Tuning a nanobody against a DUF982 protein

The target is a DUF982 domain-containing protein from the Rhizobium/Agrobacterium group. Its binding site combines an N-terminal strand with a helical face, where arginines and a lysine surround some hydrophobic side chains. The binder is a 123-residue nanobody, numbered sequentially rather than by an antibody scheme. All structures and outcomes here are computed, not measured.

Target sequence: MADIIEVDFKLVWRYPVFIRTAESDEQCIGGPDAALDALNHGWSTVRGGGYFEAKRRCVDALRRRGSAELARQRFIQAAMAAGVLA

Starting nanobody: EVQLVESGGGVVQPGGSLRLSCAASGFTFEDFFMYWYRQAAGIERELIASIYDPDVIDYVDSVKGRFTISRDNSENTMYLQMNSLRAEDTGLYYCTADEILTFGGRIQIKEYWGQGTLVTVSS

The predicted pose of the binder on its target:
């Protein structure tokens, strides 16, 4: 059985990112956990550039191996490439 | 159930090469974050390389230029090509995978570990 990793749920971006997907109205994405959820559910029919990088950096931040701000920047890039940045 | 099995460890002389394999089963390989860790005696495990499909690859500085991580999705296998081996590369090498789980909008990370394969670099 695999171990459950304790993720940092206190990790919140100083400035949120707003997205709008085909499945939802405008959403306020406040941190890497919400960003991962958005990337994994209803993101876009075409993933666009930076999708995997954004997911990686969000996971890194949640595991305290990377910068929360880097994760935010990569999430914005993925959202722009996928056409979901509000 | 996810299973990870490492192989390819052994004894080599300094400057030599080894290729480690991690055979994976029980998941869609391309959707998992995959890692190599190593552990020398008396030291905590060290993350040394990571790969996430298709092209997100990172290394720690001590192995850059010498080790290459790769994966073959058709064989469900990840590899670590280790060149220019040094005595300080000696240790137990583990293959790991992170599964991202969503439960009602919450994120959990489930970490899977193999049993390890021993690499010994000695003259």
């Amino acid at each position: 059985m695999a171990d459950i990793i304790e993720v940092d749920f206190k990790l919140v971006w100083r400035y949120p990112v707003f997205i709008r997907t085909a499945e939802s109205d405008e959403q306020c994405i406040g941190g890497p956990d919400a960003a991962l959820d958005a990337l994994n559910h209803g993101w876009s029919t075409v993933r666009g550039g930076g999708y995997f990088e954004a997911k990686r950096r969000c996971v890194d931040a949640l595991r305290r191996r990377g910068s929360a701000e880097l994760a935010r920047q990569r999430f914005i890039q993925a959202a722009m490439a996928a056409g979901v940045l509000a | 159930e996810v299973q990870l099995v490492e192989s390819g460890g052994g004894v080599v002389q300094p400057g030599g090469s080894l290729r480690l394999s991690c055979a994976a089963s029980g998941f869609t390989f391309e959707d998992f974050f995959m890692y190599w860790y190593r552990q020398a005696a008396g030291i905590e495990r060290e993350l040394i390389a990571s790969i996430y499909d298709p092209d997100v690859i990172d290394y720690v500085d001590s192995v850059k230029g010498r080790f290459t991580i790769s994966r073959d999705n058709s064989e469900n296998t990840m590899y670590l090509q280790m060149n220019s081996l040094r005595a300080e590369d000696t240790g137990l090498y583990y293959c790991t995978a992170d599964e991202i789980l969503t439960f009602g909008g919450r994120i959990q990370i489930k970490e899977y570990w193999g049993q390890g394969t021993l690499v010994t670099v000695s003259s």

Every mutation is in the nanobody. Each variant is built on the running best and compared with it, beginning with the starting design.

Val56→Arg replaces a CDR2 valine that rests against target Phe52 and Arg56. Predicted binding is weaker. No reliable pose emerges, but a long, positive side chain beside the target's arginine plausibly brings both crowding and repulsion.

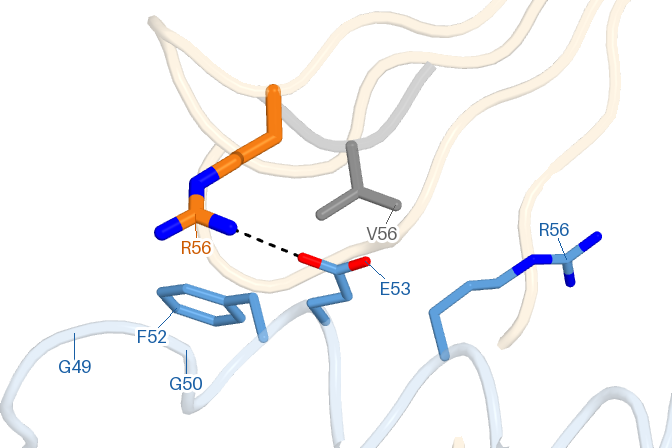
Val56→Arg, with the old side chain gray, the new one orange, and target residues including Phe52, Glu53 and Arg56 blue. Here and below, any dashes link polar atoms that lie close in one sampled model; the text goes by what most predictions agree on, which may be fewer bonds.

Tyr52→Arg and Tyr112→Leu replace two aromatics. The first lies against target Phe52 and Lys55, hydrogen bonding to the lysine, and the second touches target Ala2. I'd call the pair a predicted loser. The binder's placement is uncertain, though trading a ring for a positive charge beside a lysine looks costly.

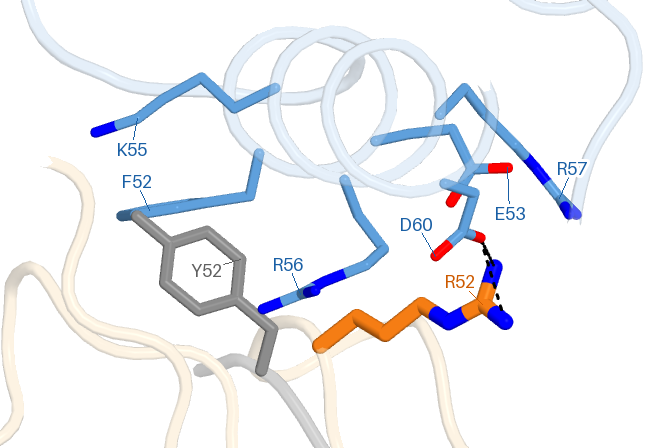
Tyr52→Arg near target Phe52, Lys55 and Arg56.

Asp53→Phe, Ile109→Met and Glu111→His come together. The aspartate grazes target Phe52. In CDR3, the isoleucine and glutamate make backbone hydrogen bonds to target Ile5 and Asp3, respectively, and the glutamate forms a salt bridge with target Arg63. According to the prediction, this variant holds the target less well. Losing the salt bridge might contribute, but there is no trustworthy pose to check.

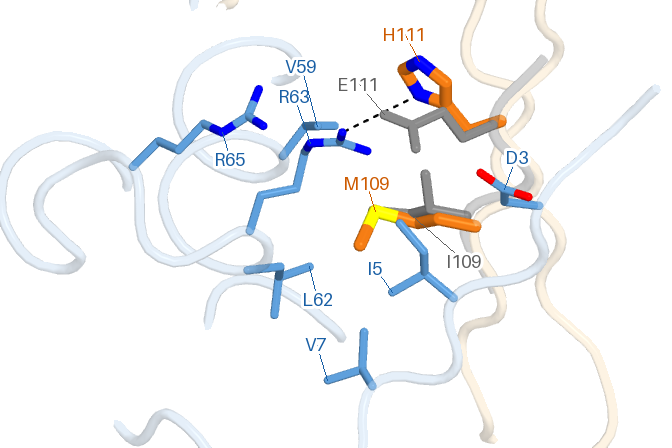
Ile109→Met and Glu111→His near target Asp3, Ile5 and Arg63.

Phe33→Ile shrinks a CDR1 residue touching target Lys55, Arg56 and Val59. Here's what it does: it raises predicted affinity greatly, making this the running best. The isoleucine keeps the arginine and valine contacts, while binder Tyr52 gains target Arg56 and binder Thr102 gains target Asn40. A smaller hydrophobic group probably lets the surrounding loops settle closer.

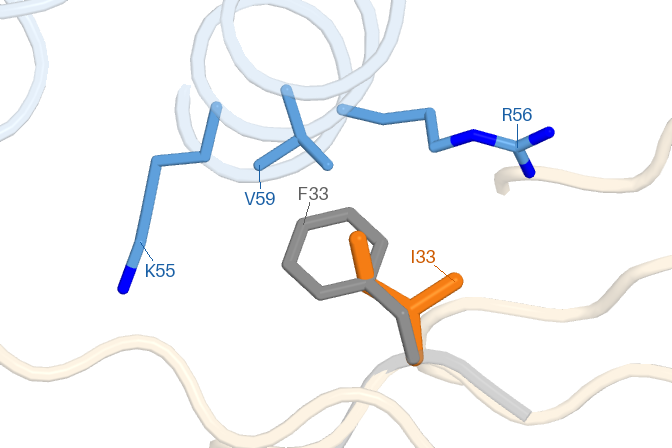
Phe33→Ile beside target Lys55, Arg56 and Val59.

Ser50→Gln and Tyr112→Ile alter a CDR2 serine hydrogen bonded to target Arg56 and the tyrosine on target Ala2. The modelled hold loosens sharply. Glutamine touches the arginine without the hydrogen bond, isoleucine only brushes the target's N-terminus, and binder Asp58 loses its salt bridge to target Arg57. Either mutation could be responsible.

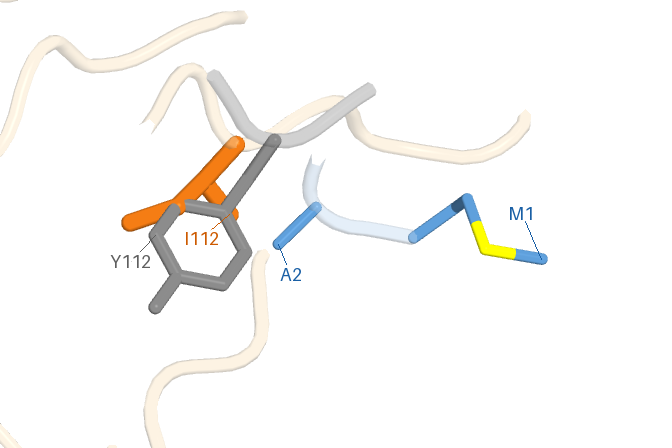
Tyr112→Ile beside target Met1 and Ala2.

Glu30→Val, Asp98→Trp and Tyr112→Ile change, respectively, a marginal contact with target Phe52, a salt bridge to target Arg63 and the packing on target Ala2. The computed effect is strongly detrimental. The complex cannot be placed with confidence, but I suspect the bulky, uncharged ring replacing the arginine's partner.

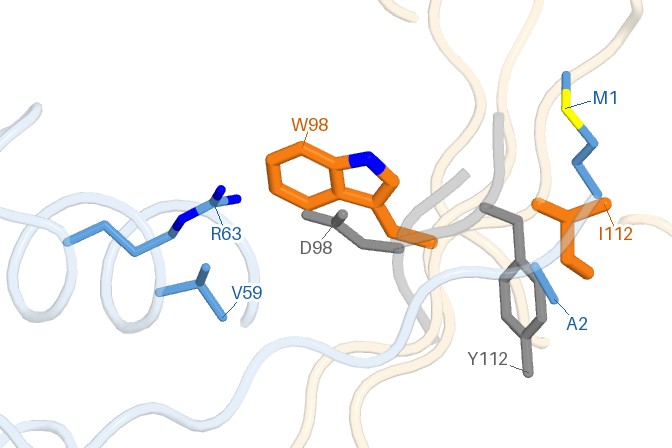
Asp98→Trp and Tyr112→Ile with target Met1, Ala2, Val59 and Arg63.

Asp53→Phe, Ile100→Asp and Glu111→His replace residues touching target Phe52, Val59 and Arg63, respectively. Predicted binding is much weaker. Phenylalanine keeps the old contact, but the new aspartate leaves target Val59 for Leu36 and Asn40, and histidine offers target Arg63 a hydrogen bond instead of a salt bridge. Giving up hydrophobic cover on the valine is one plausible cost.

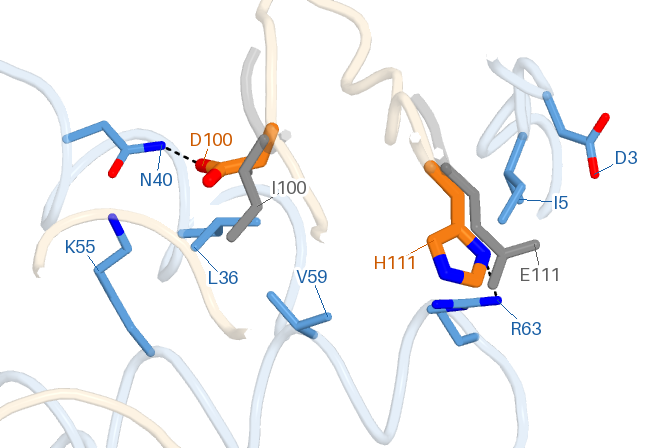
Glu111→His and Ile100→Asp with target Asn40, Val59 and Arg63.

Asp53→Gly, Lys110→Ile and Glu111→Gln remove three charges. The aspartate sits on target Phe52, the lysine on target Ile4, and the glutamate near both target Arg63 and Asp3. I'd call this a predicted winner, and all three mutations carry forward. Glutamine keeps the backbone bond, binder Pro54 now meets target Phe52, and the glycine and isoleucine hardly touch the target. Relieving repulsion with target Asp3 may offset the lost salt bridge, though no single mutation can take credit.

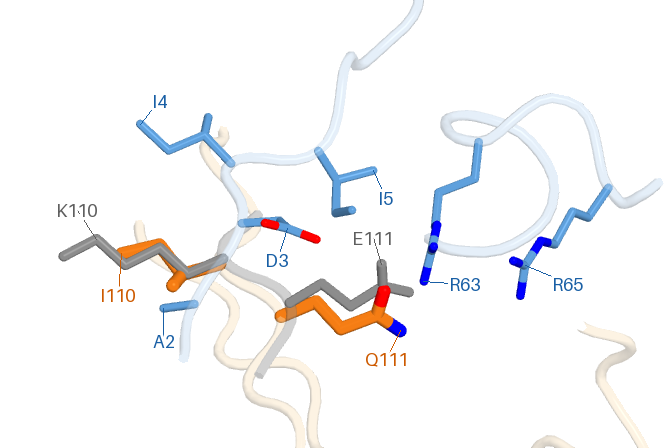
Glu111→Gln and Lys110→Ile with target Asp3, Ile4, Ile5 and Arg63.

Gln108→Lys changes a CDR3 residue that skims target Ile4. According to the prediction, the binder is no better or worse, so the running best stays. Lysine lies more fully against that isoleucine, apparently to little benefit.

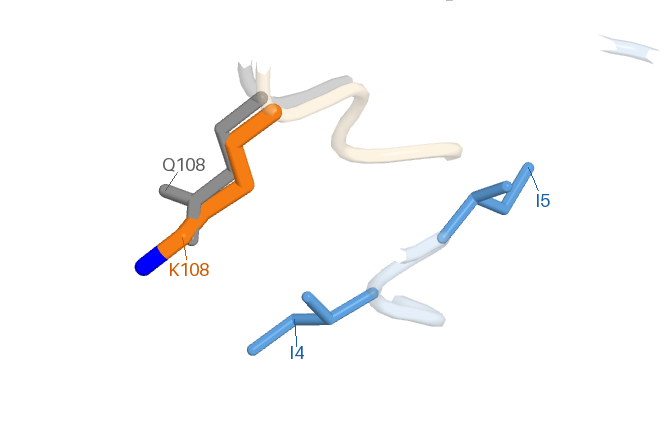
Gln108→Lys beside target Ile4 and Ile5.

Thr28→Ser trims a CDR1 residue with no consistent target contact. It leaves expected affinity about unchanged and is not kept. Serine is just as uninvolved, which likely explains the result.

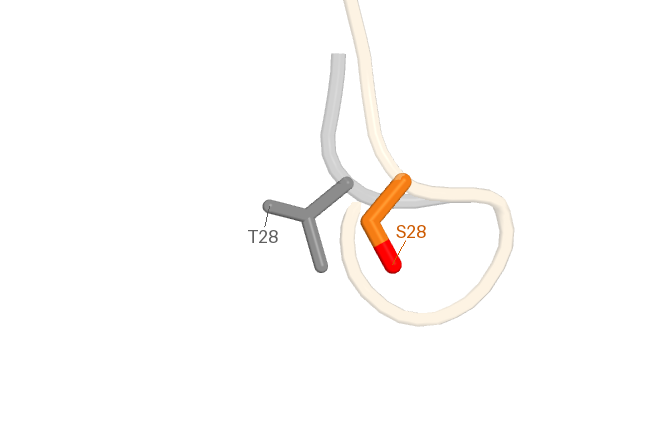
Thr28→Ser, with no target residue close enough to draw.

Ser50→Asp puts an acid in place of the serine hydrogen bonded to target Arg56. The modelled hold loosens. Aspartate does form a salt bridge with that arginine, but binder Asp58 loses its own, and framework Tyr37 loses its hydrogen bond to target Arg65. The new pairing seems to displace an existing one.

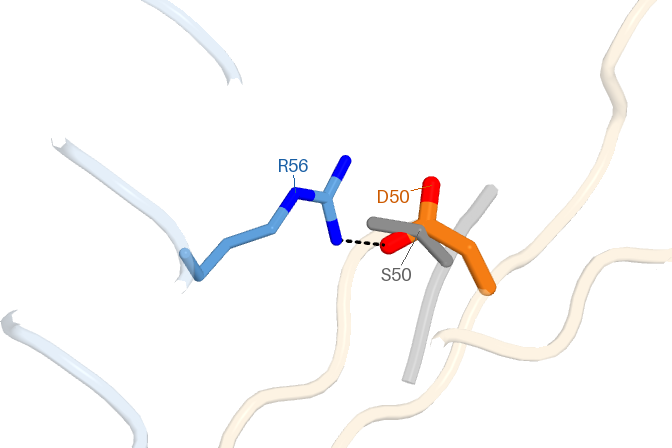
Ser50→Asp beside target Arg56.

Asp58→Lys, Ile107→Lys and Gln111→Lys add three lysines. The aspartate bridges target Arg56 and Arg57, the isoleucine touches target Asp33 and Leu36, and the glutamine lies along the target's strand. The computed effect is very unfavorable. Binder Lys107 finds salt bridges with target Asp33 and Asp37, but the other lysines face target Arg56, Arg57 and Arg63. Repulsion and lost bridges probably outweigh the gain.

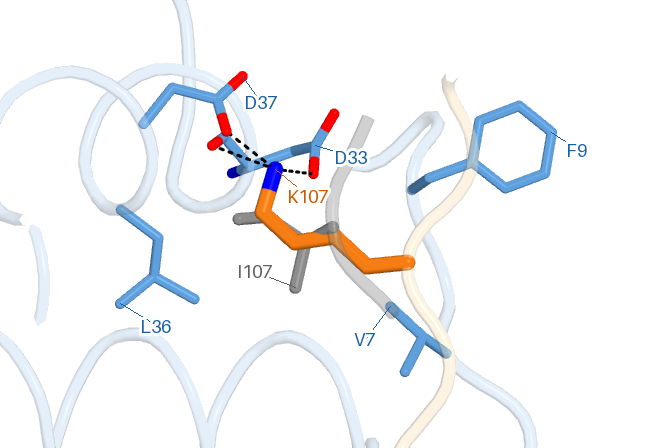
Ile107→Lys near target Asp33, Leu36 and Asp37.

Ile100→Val, Arg106→Pro and Ile107→Val alter CDR3 residues resting on target Val59, Phe9 and the Asp33/Leu36 patch, respectively. Predicted binding is about the same, and the running best stands. Those contacts all survive, which may explain the tolerance, although a new backbone hydrogen bond from binder Val107 to target Asp33 brings no evident net gain.

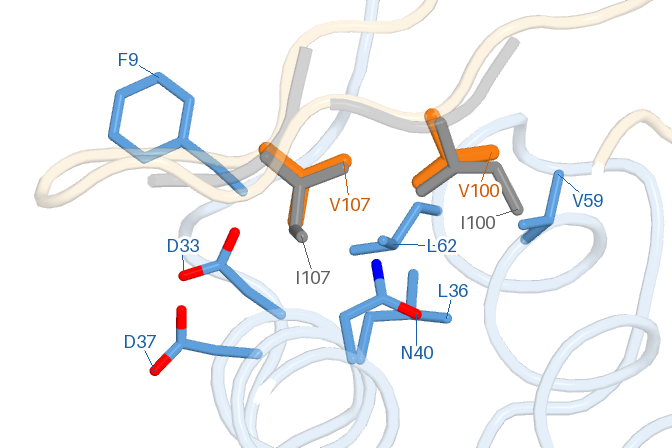
Ile107→Val and Ile100→Val with target Asp33, Leu36, Val59 and Leu62.

Phe29→Val and Ile107→Val combine a CDR1 position lacking steady target contact with the isoleucine on target Asp33 and Leu36. I'd call the pair a winner in the prediction, and it becomes the running best. Binder Val107 keeps both contacts, while binder Thr102 gains hydrogen bonds to target Asn40 and His41. CDR3 may sit better, but the same valine was part of a neutral variant, so the credit stays with the pair.

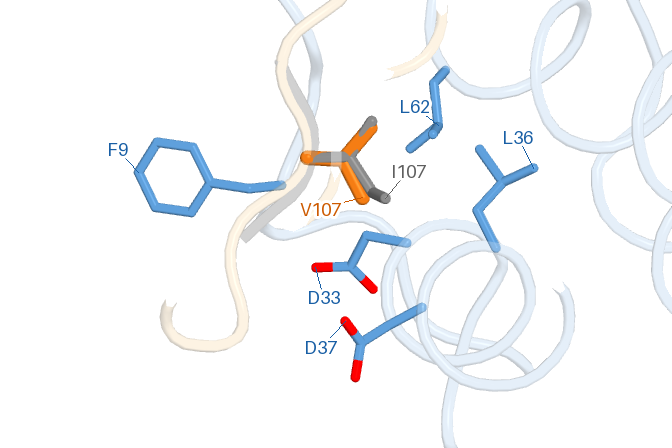
Ile107→Val near target Phe9, Asp33 and Leu36.

Val56→Met and Ile109→Met lengthen two branched residues. The valine touches target Phe52, Glu53 and Arg56, and the isoleucine nestles among target Ile5, Val7, Val59 and Arg63. The predicted hold loosens greatly. Binder Met109 keeps its neighbors, but binder Met56 loses target Phe52, and binder Gln111 loses a hydrogen bond to target Arg63. Together with Val56→Arg, this suggests that position 56 suits a compact side chain.

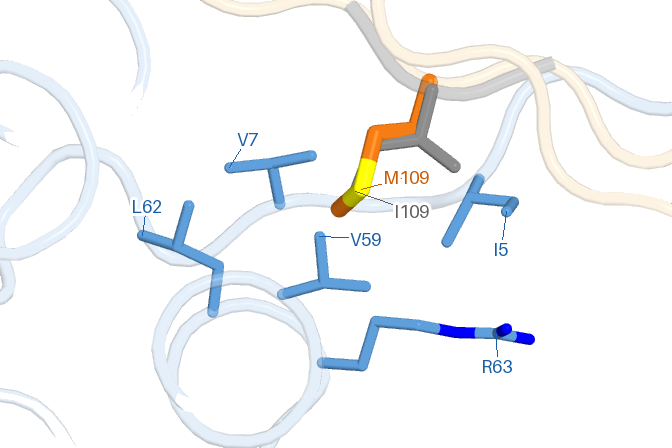
Ile109→Met among target Ile5, Val7, Val59 and Arg63.

Ser50→Glu, Gly53→Phe and Asp98→Trp enlarge the serine bonded to target Arg56, the glycine near target Phe52 and the aspartate paired with target Arg63. They lower computed affinity substantially. Glutamate makes a salt bridge and both rings find packing, but the bridge to target Arg63 disappears, and binder Ile33, Tyr37 and Tyr52 all lose interactions. The added bulk may disturb the wider fit.

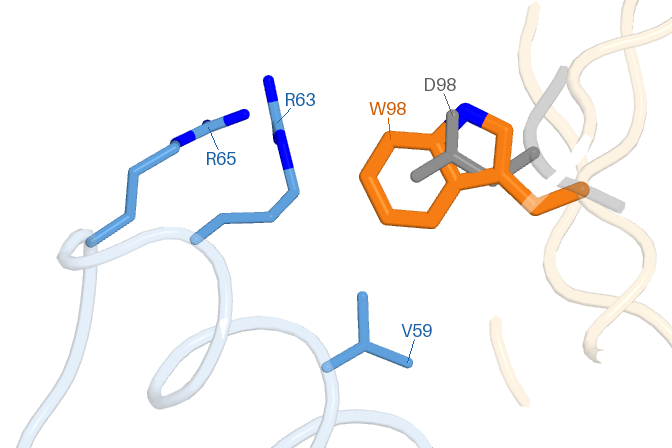
Asp98→Trp near target Val59, Arg63 and Arg65.

Ile109→Phe puts a ring where isoleucine meets target Ile5, Val7, Val59 and Arg63. The modelled hold is essentially unchanged, so isoleucine stays. Phenylalanine keeps the backbone bond and also reaches target Leu36 and Leu62, but binder Thr102 loses its backbone bond to target His41. The gains and losses may cancel.

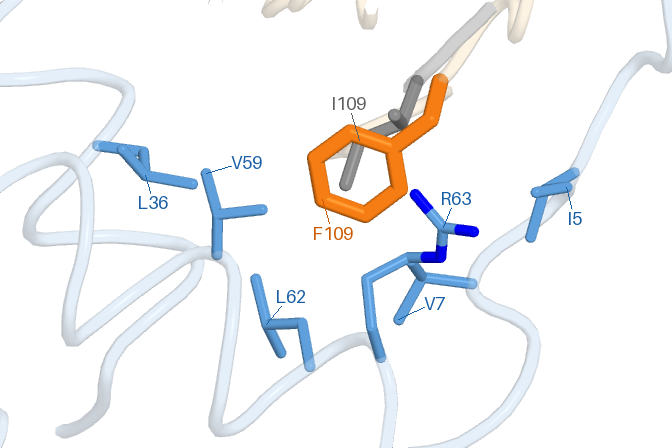
Ile109→Phe among target Ile5, Leu36, Val59 and Leu62.

Val29→Leu and Ile100→Val change a residue with no regular target partner and one touching target Leu36 and Val59. The predicted effect is neutral, and neither is kept. Leucine stays out of contact, while valine retains target Val59, perhaps the more important partner.

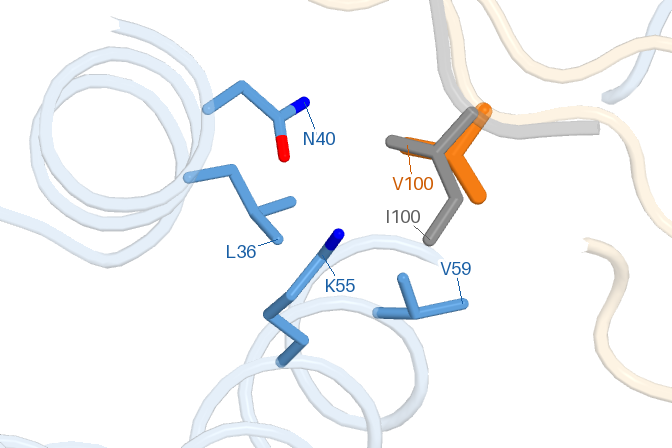
Ile100→Val near target Leu36 and Val59.

The best design overall carries Phe29→Val, Phe33→Ile, Asp53→Gly, Ile107→Val, Lys110→Ile and Glu111→Gln. It is predicted to bind far better than the start, with a confidently modelled interface.

Final nanobody: EVQLVESGGGVVQPGGSLRLSCAASGFTVEDFIMYWYRQAAGIERELIASIYGPDVIDYVDSVKGRFTISRDNSENTMYLQMNSLRAEDTGLYYCTADEILTFGGRVQIIQYWGQGTLVTVSS

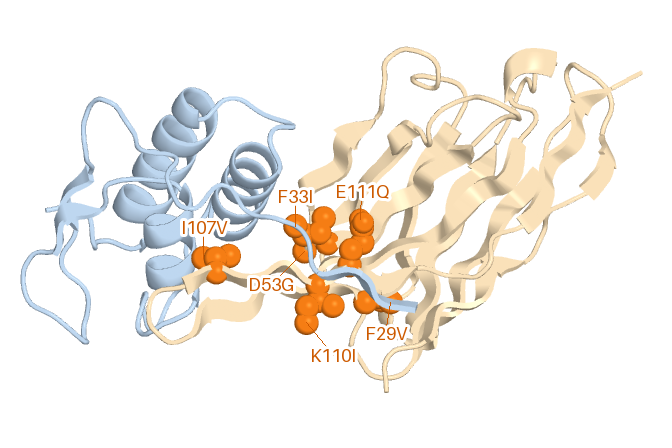
The final complex, with the target pale blue, the binder pale orange and the mutated side chains as orange spheres.

The predictions favor a binder that pairs its backbone with the target's N-terminal strand, here through Ile109, Gln111 and Trp113, and covers the patch around target Leu36 and Val59 with modest hydrophobic side chains. The clearest preference is isoleucine over phenylalanine at binder position 33. Position 100 accepts isoleucine or valine, 109 accepts isoleucine or phenylalanine, and valine at 107 and neutral glutamine at 111 belong to favorable combinations.

Around that patch, the predictions favor preserving the polar network: binder Asp58 with target Arg56 and Arg57, binder Asp98 with target Arg63, and hydrogen bonds from binder Tyr37, Ser50, Tyr52 and Thr102. They argue against positive charges facing the basic helix and against longer side chains at binder positions 50 and 56. An extra salt bridge or a larger ring is not expected to help when it costs the neighboring residues their contacts.